Researcher: A proline, flanked by a valine and a leucine, makes a greasy patch in one loop of the chemotaxis protein CheW. That is our target, and this is its sequence: MTTNQASDLFDKGGSENLYLTVKVGDQPFGIPVLRVHDVSMAQKVTSVPLAPPEIVGALNLRGRIVTVIDVARKLKLANATTSENKNAMFVVIEYENELYSLKVDSVGEVISPDPQSFESNPSNMEQGWREVSFGICRLEGELLVLINLERFFGGAIQVDTIS

The starting design is a helical minibinder of 67 residues: NRLLVAGGSPEERERIKREFAESAFEQSRDATPEEERQIRKFFKREASKFFPADEFDAVFQEYEAEQ

This is the structural model for those sequences.
Amino acid sequence: MTTNQASDLFDKGGSENLYLTVKVGDQPFGIPVLRVHDVSMAQKVTSVPLAPPEIVGALNLRGRIVTVIDVARKLKLANATTSENKNAMFVVIEYENELYSLKVDSVGEVISPDPQSFESNPSNMEQGWREVSFGICRLEGELLVLINLERFFGGAIQVDTIS
Amino acid sequence: NRLLVAGGSPEERERIKREFAESAFEQSRDATPEEERQIRKFFKREASKFFPADEFDAVFQEYEAEQ
């Protein structure tokens, strides 16, 4: 029997329901807090020649090389200006035993969304978000996108940072 | 791979190999020896998507010697 993501979060009693809220453009989204390793101001990164446009570069995080991904570019969002944002933030996450730094416009609070507020994606959601979303939760008059990291990474990111 | 698709010249390919080495060296500033090994491994792996891996080692050694 296949269990959907919202049901799994509810069944674990809340500790698996914690999300770090972040924004890209005007769109808030949640990253599972258990996957978050570090949050910092964006800083200079080293160029990675020939990398895809969404790759900002690489940085050394305490001896590990971490690829920095511009989330807006990765999702092909129409109006995002994260590359121009002087106050952008890096959120370092773990996926499949690799570390990645997500460049985002801002970082908010850790929240535990009410499972009853979970909804499927609205029909008018921008395609970039729809493709990587489990669904949404209502948060203070805004819709929080619940990101599916497997869809975000497409099952395989081929920038090999640690082996 | 983009250079191969775009038909990049031999001079352009050599310049790009040196950029990988330059990036590795820049990231290694103030690094411990173990960190330097990990940085070099990362950029060698990235360069190997486009060039033979032993070519990165040769270019990196030349670049490092010039510094």

How do they meet?

Modeller: All structures and outcomes here are computed, and no affinity is measured. The patch is the target's V48, P49 and L50, and the binder covers it mainly with helices 2 and 3, using F20, F42, F43 and F50 among others. Binder S23 and Q27 hydrogen-bond to target S47 and T46, while F42 and I39 reach I65 on a target strand. Each candidate is compared with the working design, the best so far.

Researcher: What happens with F20→A and E35→D in the binder?

Modeller: Computed binding goes down sharply. In the starting design, F20 on helix 2 rests on target P49, and E35 on helix 3 lies against target G63. Alanine removes the ring and aspartate shortens the acid's reach. The candidate has no reliable placement, and either loss could be responsible.

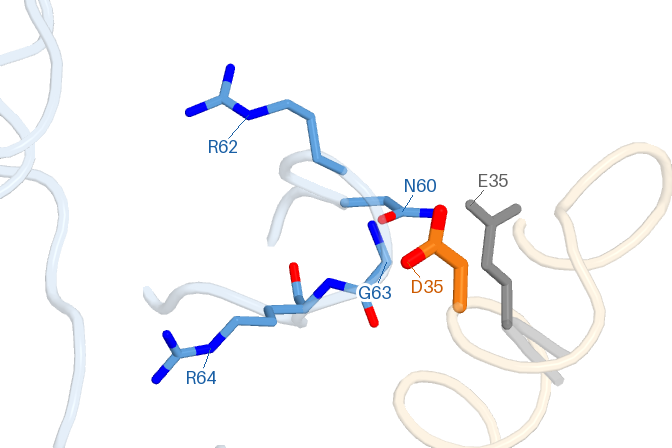
E35→D, overlaid on the earlier pose near target N60, R62 and G63, with the old side chain gray, the new one orange and the target blue. These views use one predicted model apiece and draw its polar contacts as dashes; the discussion ignores those that don't recur across predictions.

Researcher: What about L3→I with R45→K?

Modeller: The modelled interaction is about unchanged, so the working design stays. Binder L3 on helix 1 touches target L50, and R45 on helix 3 forms a salt bridge with target D160. Neither replacement keeps a steady contact, and binder E46 also leaves target V48. These contacts appear dispensable.

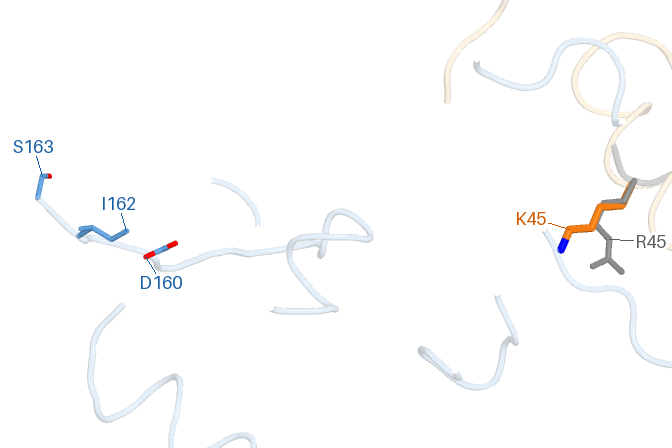
R45→K, with target D160, I162 and S163.

Researcher: And N1→R together with E35→D?

Modeller: The pair is expected to hurt badly. Binder N1, at the chain's tip, has no lasting contact to lose, and the candidate finds no dependable pose. Suspicion falls on the shortened acid beside target G63, although the new arginine could contribute.

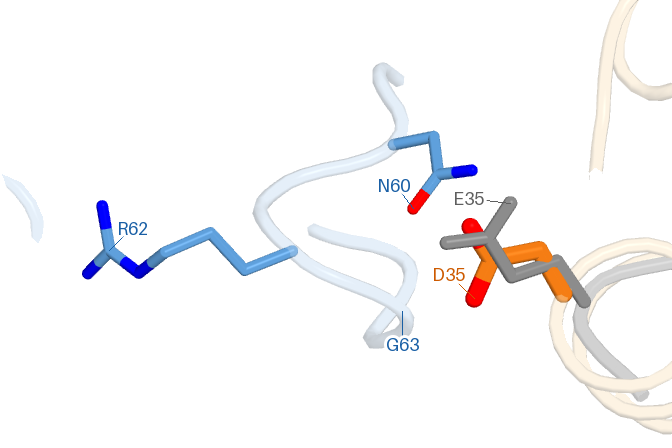
E35→D, with target N60, R62 and G63.

Researcher: How do I39→L and K41→Q, both on helix 3, fare?

Modeller: This candidate is predicted to bind worse. Binder I39 sits against target I65, while K41 has no regular partner. Leucine is just as hydrophobic but branches farther from the backbone, which may fit less well. With the pose uncertain and a charge removed too, that is only an inference.

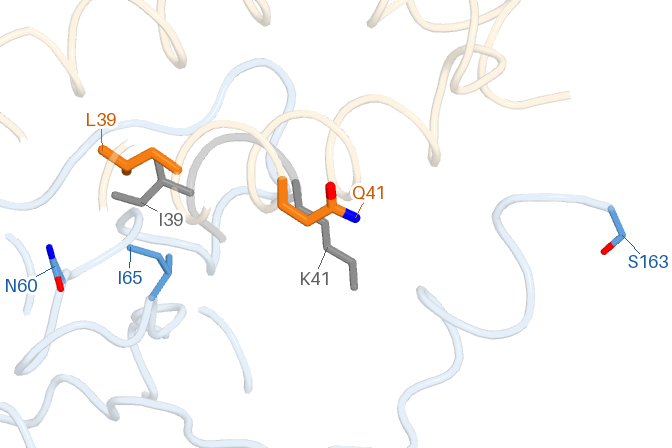
I39→L and K41→Q, with target N60, I65 and S163.

Researcher: Suppose we make F25→Y and I39→V?

Modeller: These are expected to enhance affinity, and both enter the working design. Binder V39 keeps the contact with target I65, and shares isoleucine's early branching in a smaller side chain. Position 25 on helix 2 has no steady target contact with either ring. The contacts leave the gain unexplained.

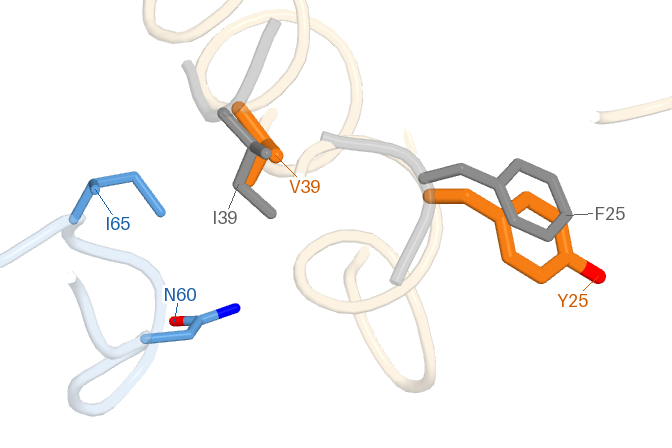
I39→V and F25→Y, with target N60 and I65.

Researcher: What do E35→S and K49→Y do?

Modeller: The modelled interaction gets much weaker. Serine lacks the length and charge of the glutamate lying on target G63, while binder K49 on helix 3 has no stable contact to give up. No trustworthy pose emerges, so the tyrosine's part is unclear.

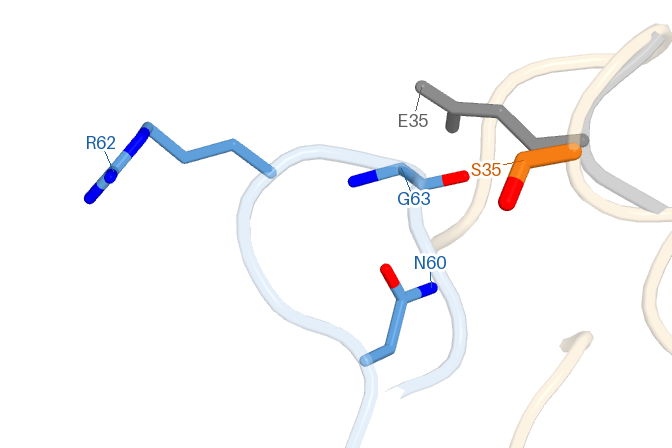
E35→S, overlaid on the earlier pose beside target N60, R62 and G63.

Researcher: And E35→L with F50→I?

Modeller: They are expected to reduce affinity greatly. Leucine puts hydrocarbon where the acid meets the target's G63 loop, near the positively charged R62. Isoleucine replaces the helix 3 ring that covers target L50. Two contacts change at once, and the binder no longer docks convincingly.

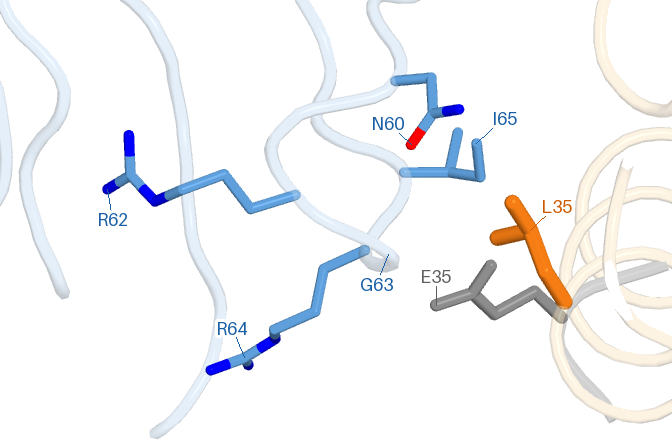
E35→L, with target N60, R62, G63, R64 and I65.

Researcher: What comes of F20→Q, F42→V and F43→E?

Modeller: That candidate is predicted to bind far worse, with no settled pose. Binder F20 covers target P49, F43 covers V48, and F42 reaches the strand residues A58 and I65. Shrinking one ring and making the others polar probably strips away much of the hydrophobic interface, and may disturb the binder's fold.

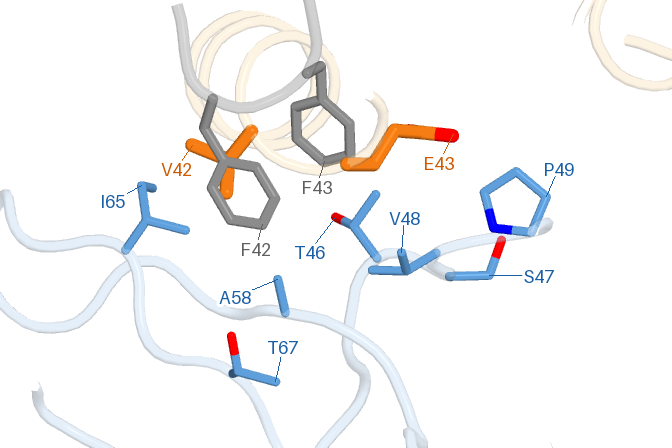
F42→V and F43→E, with target V48, P49, A58 and I65.

Researcher: How about E35→H and F43→A?

Modeller: Computed binding drops steeply. Histidine offers no negative charge at the target's G63 loop, and alanine is probably too short to replace binder F43 against target V48. Without a credible pose, the two effects cannot be separated.

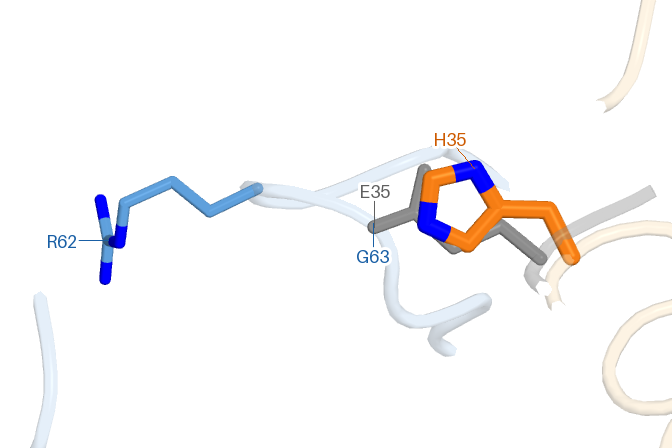
E35→H, with target R62 and G63.

Researcher: What if we pair S23→Q with E35→N?

Modeller: That is expected to hurt considerably. Binder S23 on helix 2 hydrogen-bonds to the backbone of target S47, a close approach that a longer glutamine may not allow. Asparagine is shorter than the glutamate at target G63, and neutral. The model cannot place this candidate with confidence.

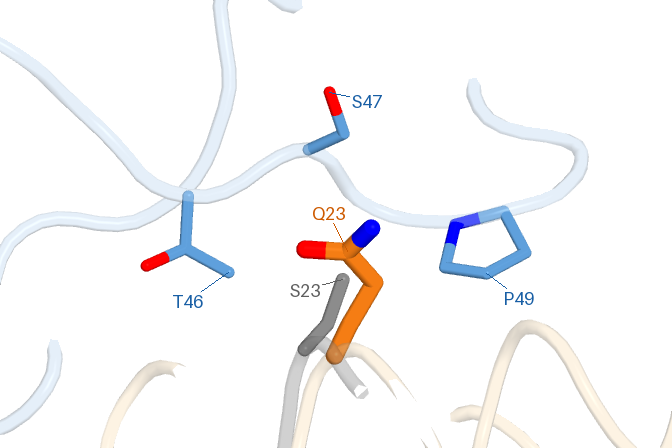
S23→Q, with target T46, S47 and P49.

Researcher: And F20→Y alongside F50→M?

Modeller: The modelled interaction becomes far weaker, and the pose is uncertain. Tyrosine keeps the ring that meets target P49, but its hydroxyl needs room and a polar partner. Methionine swaps the flat surface against target L50 for a flexible chain. Both substitutions look mild, yet the combination is poorly tolerated.

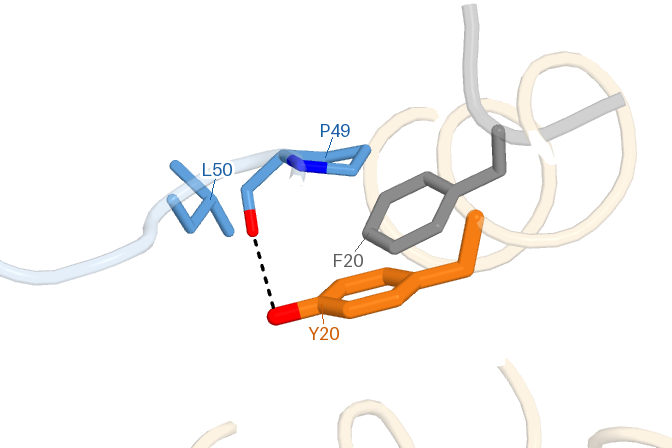
F20→Y, with target P49 and L50.

Researcher: Where do L4→H, S23→F and F43→V leave us?

Modeller: With a candidate predicted to bind much worse. Binder L4 on helix 1 has no steady target contact. Phenylalanine at 23 cannot make serine's hydrogen bond to target S47 and may crowd the loop, while valine at 43 offers less surface to target V48. No reliable pose shows which matters more.

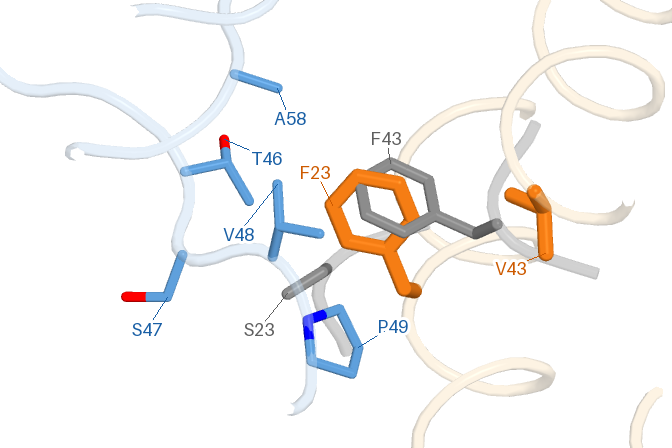
S23→F and F43→V, with target T46, S47, V48 and P49.

Researcher: What about G8→M, F60→Y and E64→V?

Modeller: Computed binding goes up, and the working design takes all three. Binder M8, in a loop, just grazes target L50, where glycine has no steady contact. Binder positions 60 and 64, on helix 4, hold no target contact before or after. Extra cover for the leucine might help, but so faint a touch explains little.

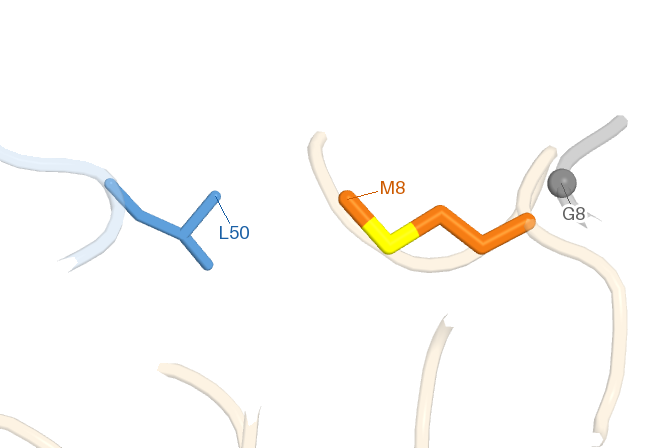
G8→M, with target L50.

Researcher: How does F20→L go with F43→Q?

Modeller: Together they are expected to reduce affinity severely. Leucine lacks the aromatic face that binder F20 presents to target P49, and glutamine brings a polar amide to target V48. The candidate has no dependable placement, consistent with the loop preferring those rings.

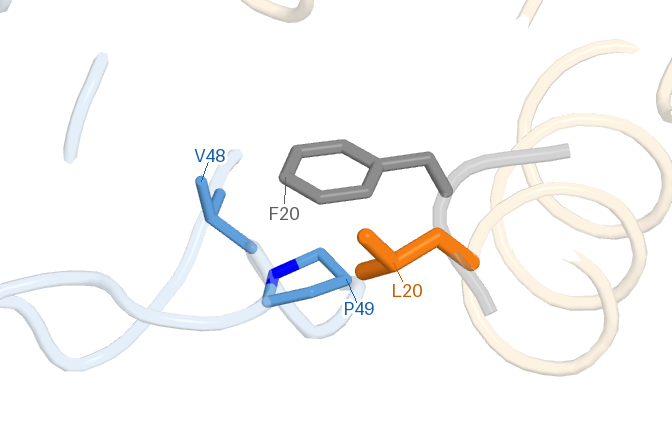
F20→L, overlaid on the earlier pose beside target V48 and P49.

Researcher: And E19→K, E46→L and K49→R?

Modeller: Computed binding falls a long way. In the working design, binder E19 lies on target P49, E46 lies on target V48, and K49 brushes target Q158. Leucine might seem suited to valine, but the candidate loses two acids and becomes more positive, which could upset the binder's own helices. With no clear pose, the contacts cannot settle the cause.

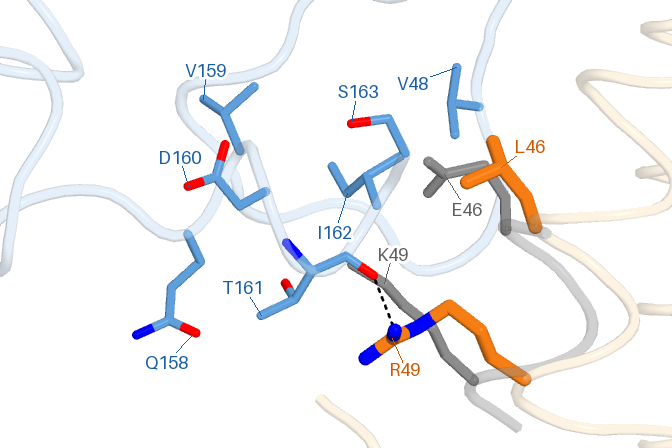
E46→L and K49→R, with target V48, Q158 and D160.

Researcher: What happens with Q27→M and A47→H?

Modeller: They are expected to help, and both are kept. Binder Q27 on helix 2 hydrogen-bonds to target T46 and the backbone of A58 and N60. Methionine gives up those bonds and nestles against T46, A58, L59, N60 and I65. Binder E35 gains contact with target R62 and F42 regains V48, while V39 leaves I65. A flexible nonpolar chain plausibly suits this partly hydrophobic strand surface. Binder position 47 on helix 3 has no steady target contact either way, though an indirect effect remains possible.

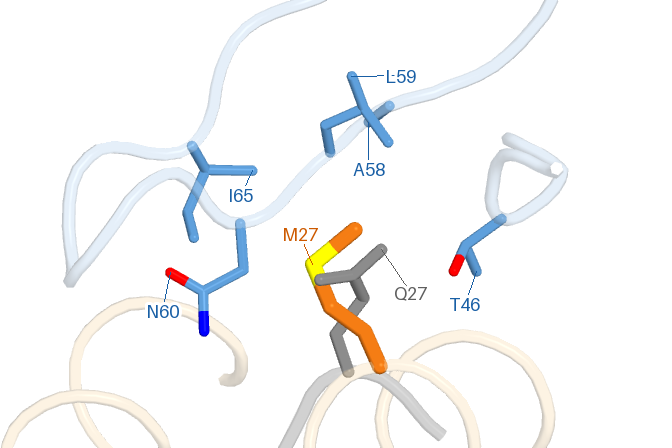
Q27→M, with target T46, A58, L59, N60 and I65.

Researcher: Which design is best overall?

Modeller: That one, which carries G8→M, F25→Y, Q27→M, I39→V, A47→H, F60→Y and E64→V. It is predicted to bind far better than the start, with a confidently modelled interface: NRLLVAGMSPEERERIKREFAESAYEMSRDATPEEERQVRKFFKREHSKFFPADEFDAVYQEYVAEQ

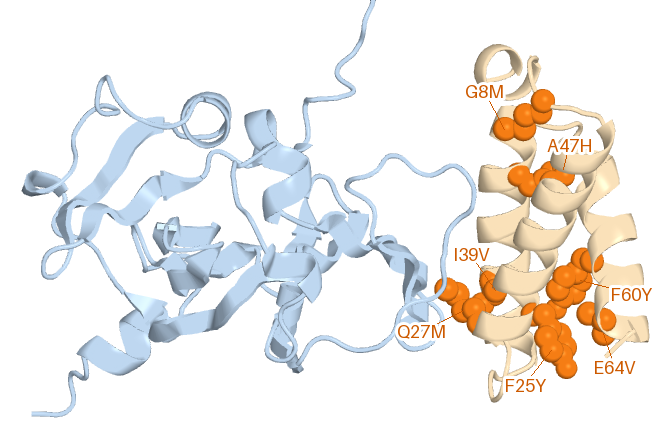
The final complex, with the target pale blue, the binder pale orange and the side chains that differ from the start as orange spheres.

Researcher: So what does this target want from a binder?

Modeller: The predictions favor phenylalanines along the target's hydrophobic loop: binder F20 on P49, F43 on V48, F50 on L50, and F42 spanning V48, A58, I65 and T67. Binder I16, E19 and E46 complete that cover. They also favor a small serine at binder position 23 to hydrogen-bond with target S47, methionine at 27 against the strands, and glutamate at 35, which in the final model bonds to target N60 and lies along R62 and G63.

The salt bridge to target D160 looks optional. What the predictions disfavor is replacing those rings, enlarging S23 or exchanging E35, even for aspartate. Every substitution comes with others, so these are patterns across candidates, and no single position's effect is isolated.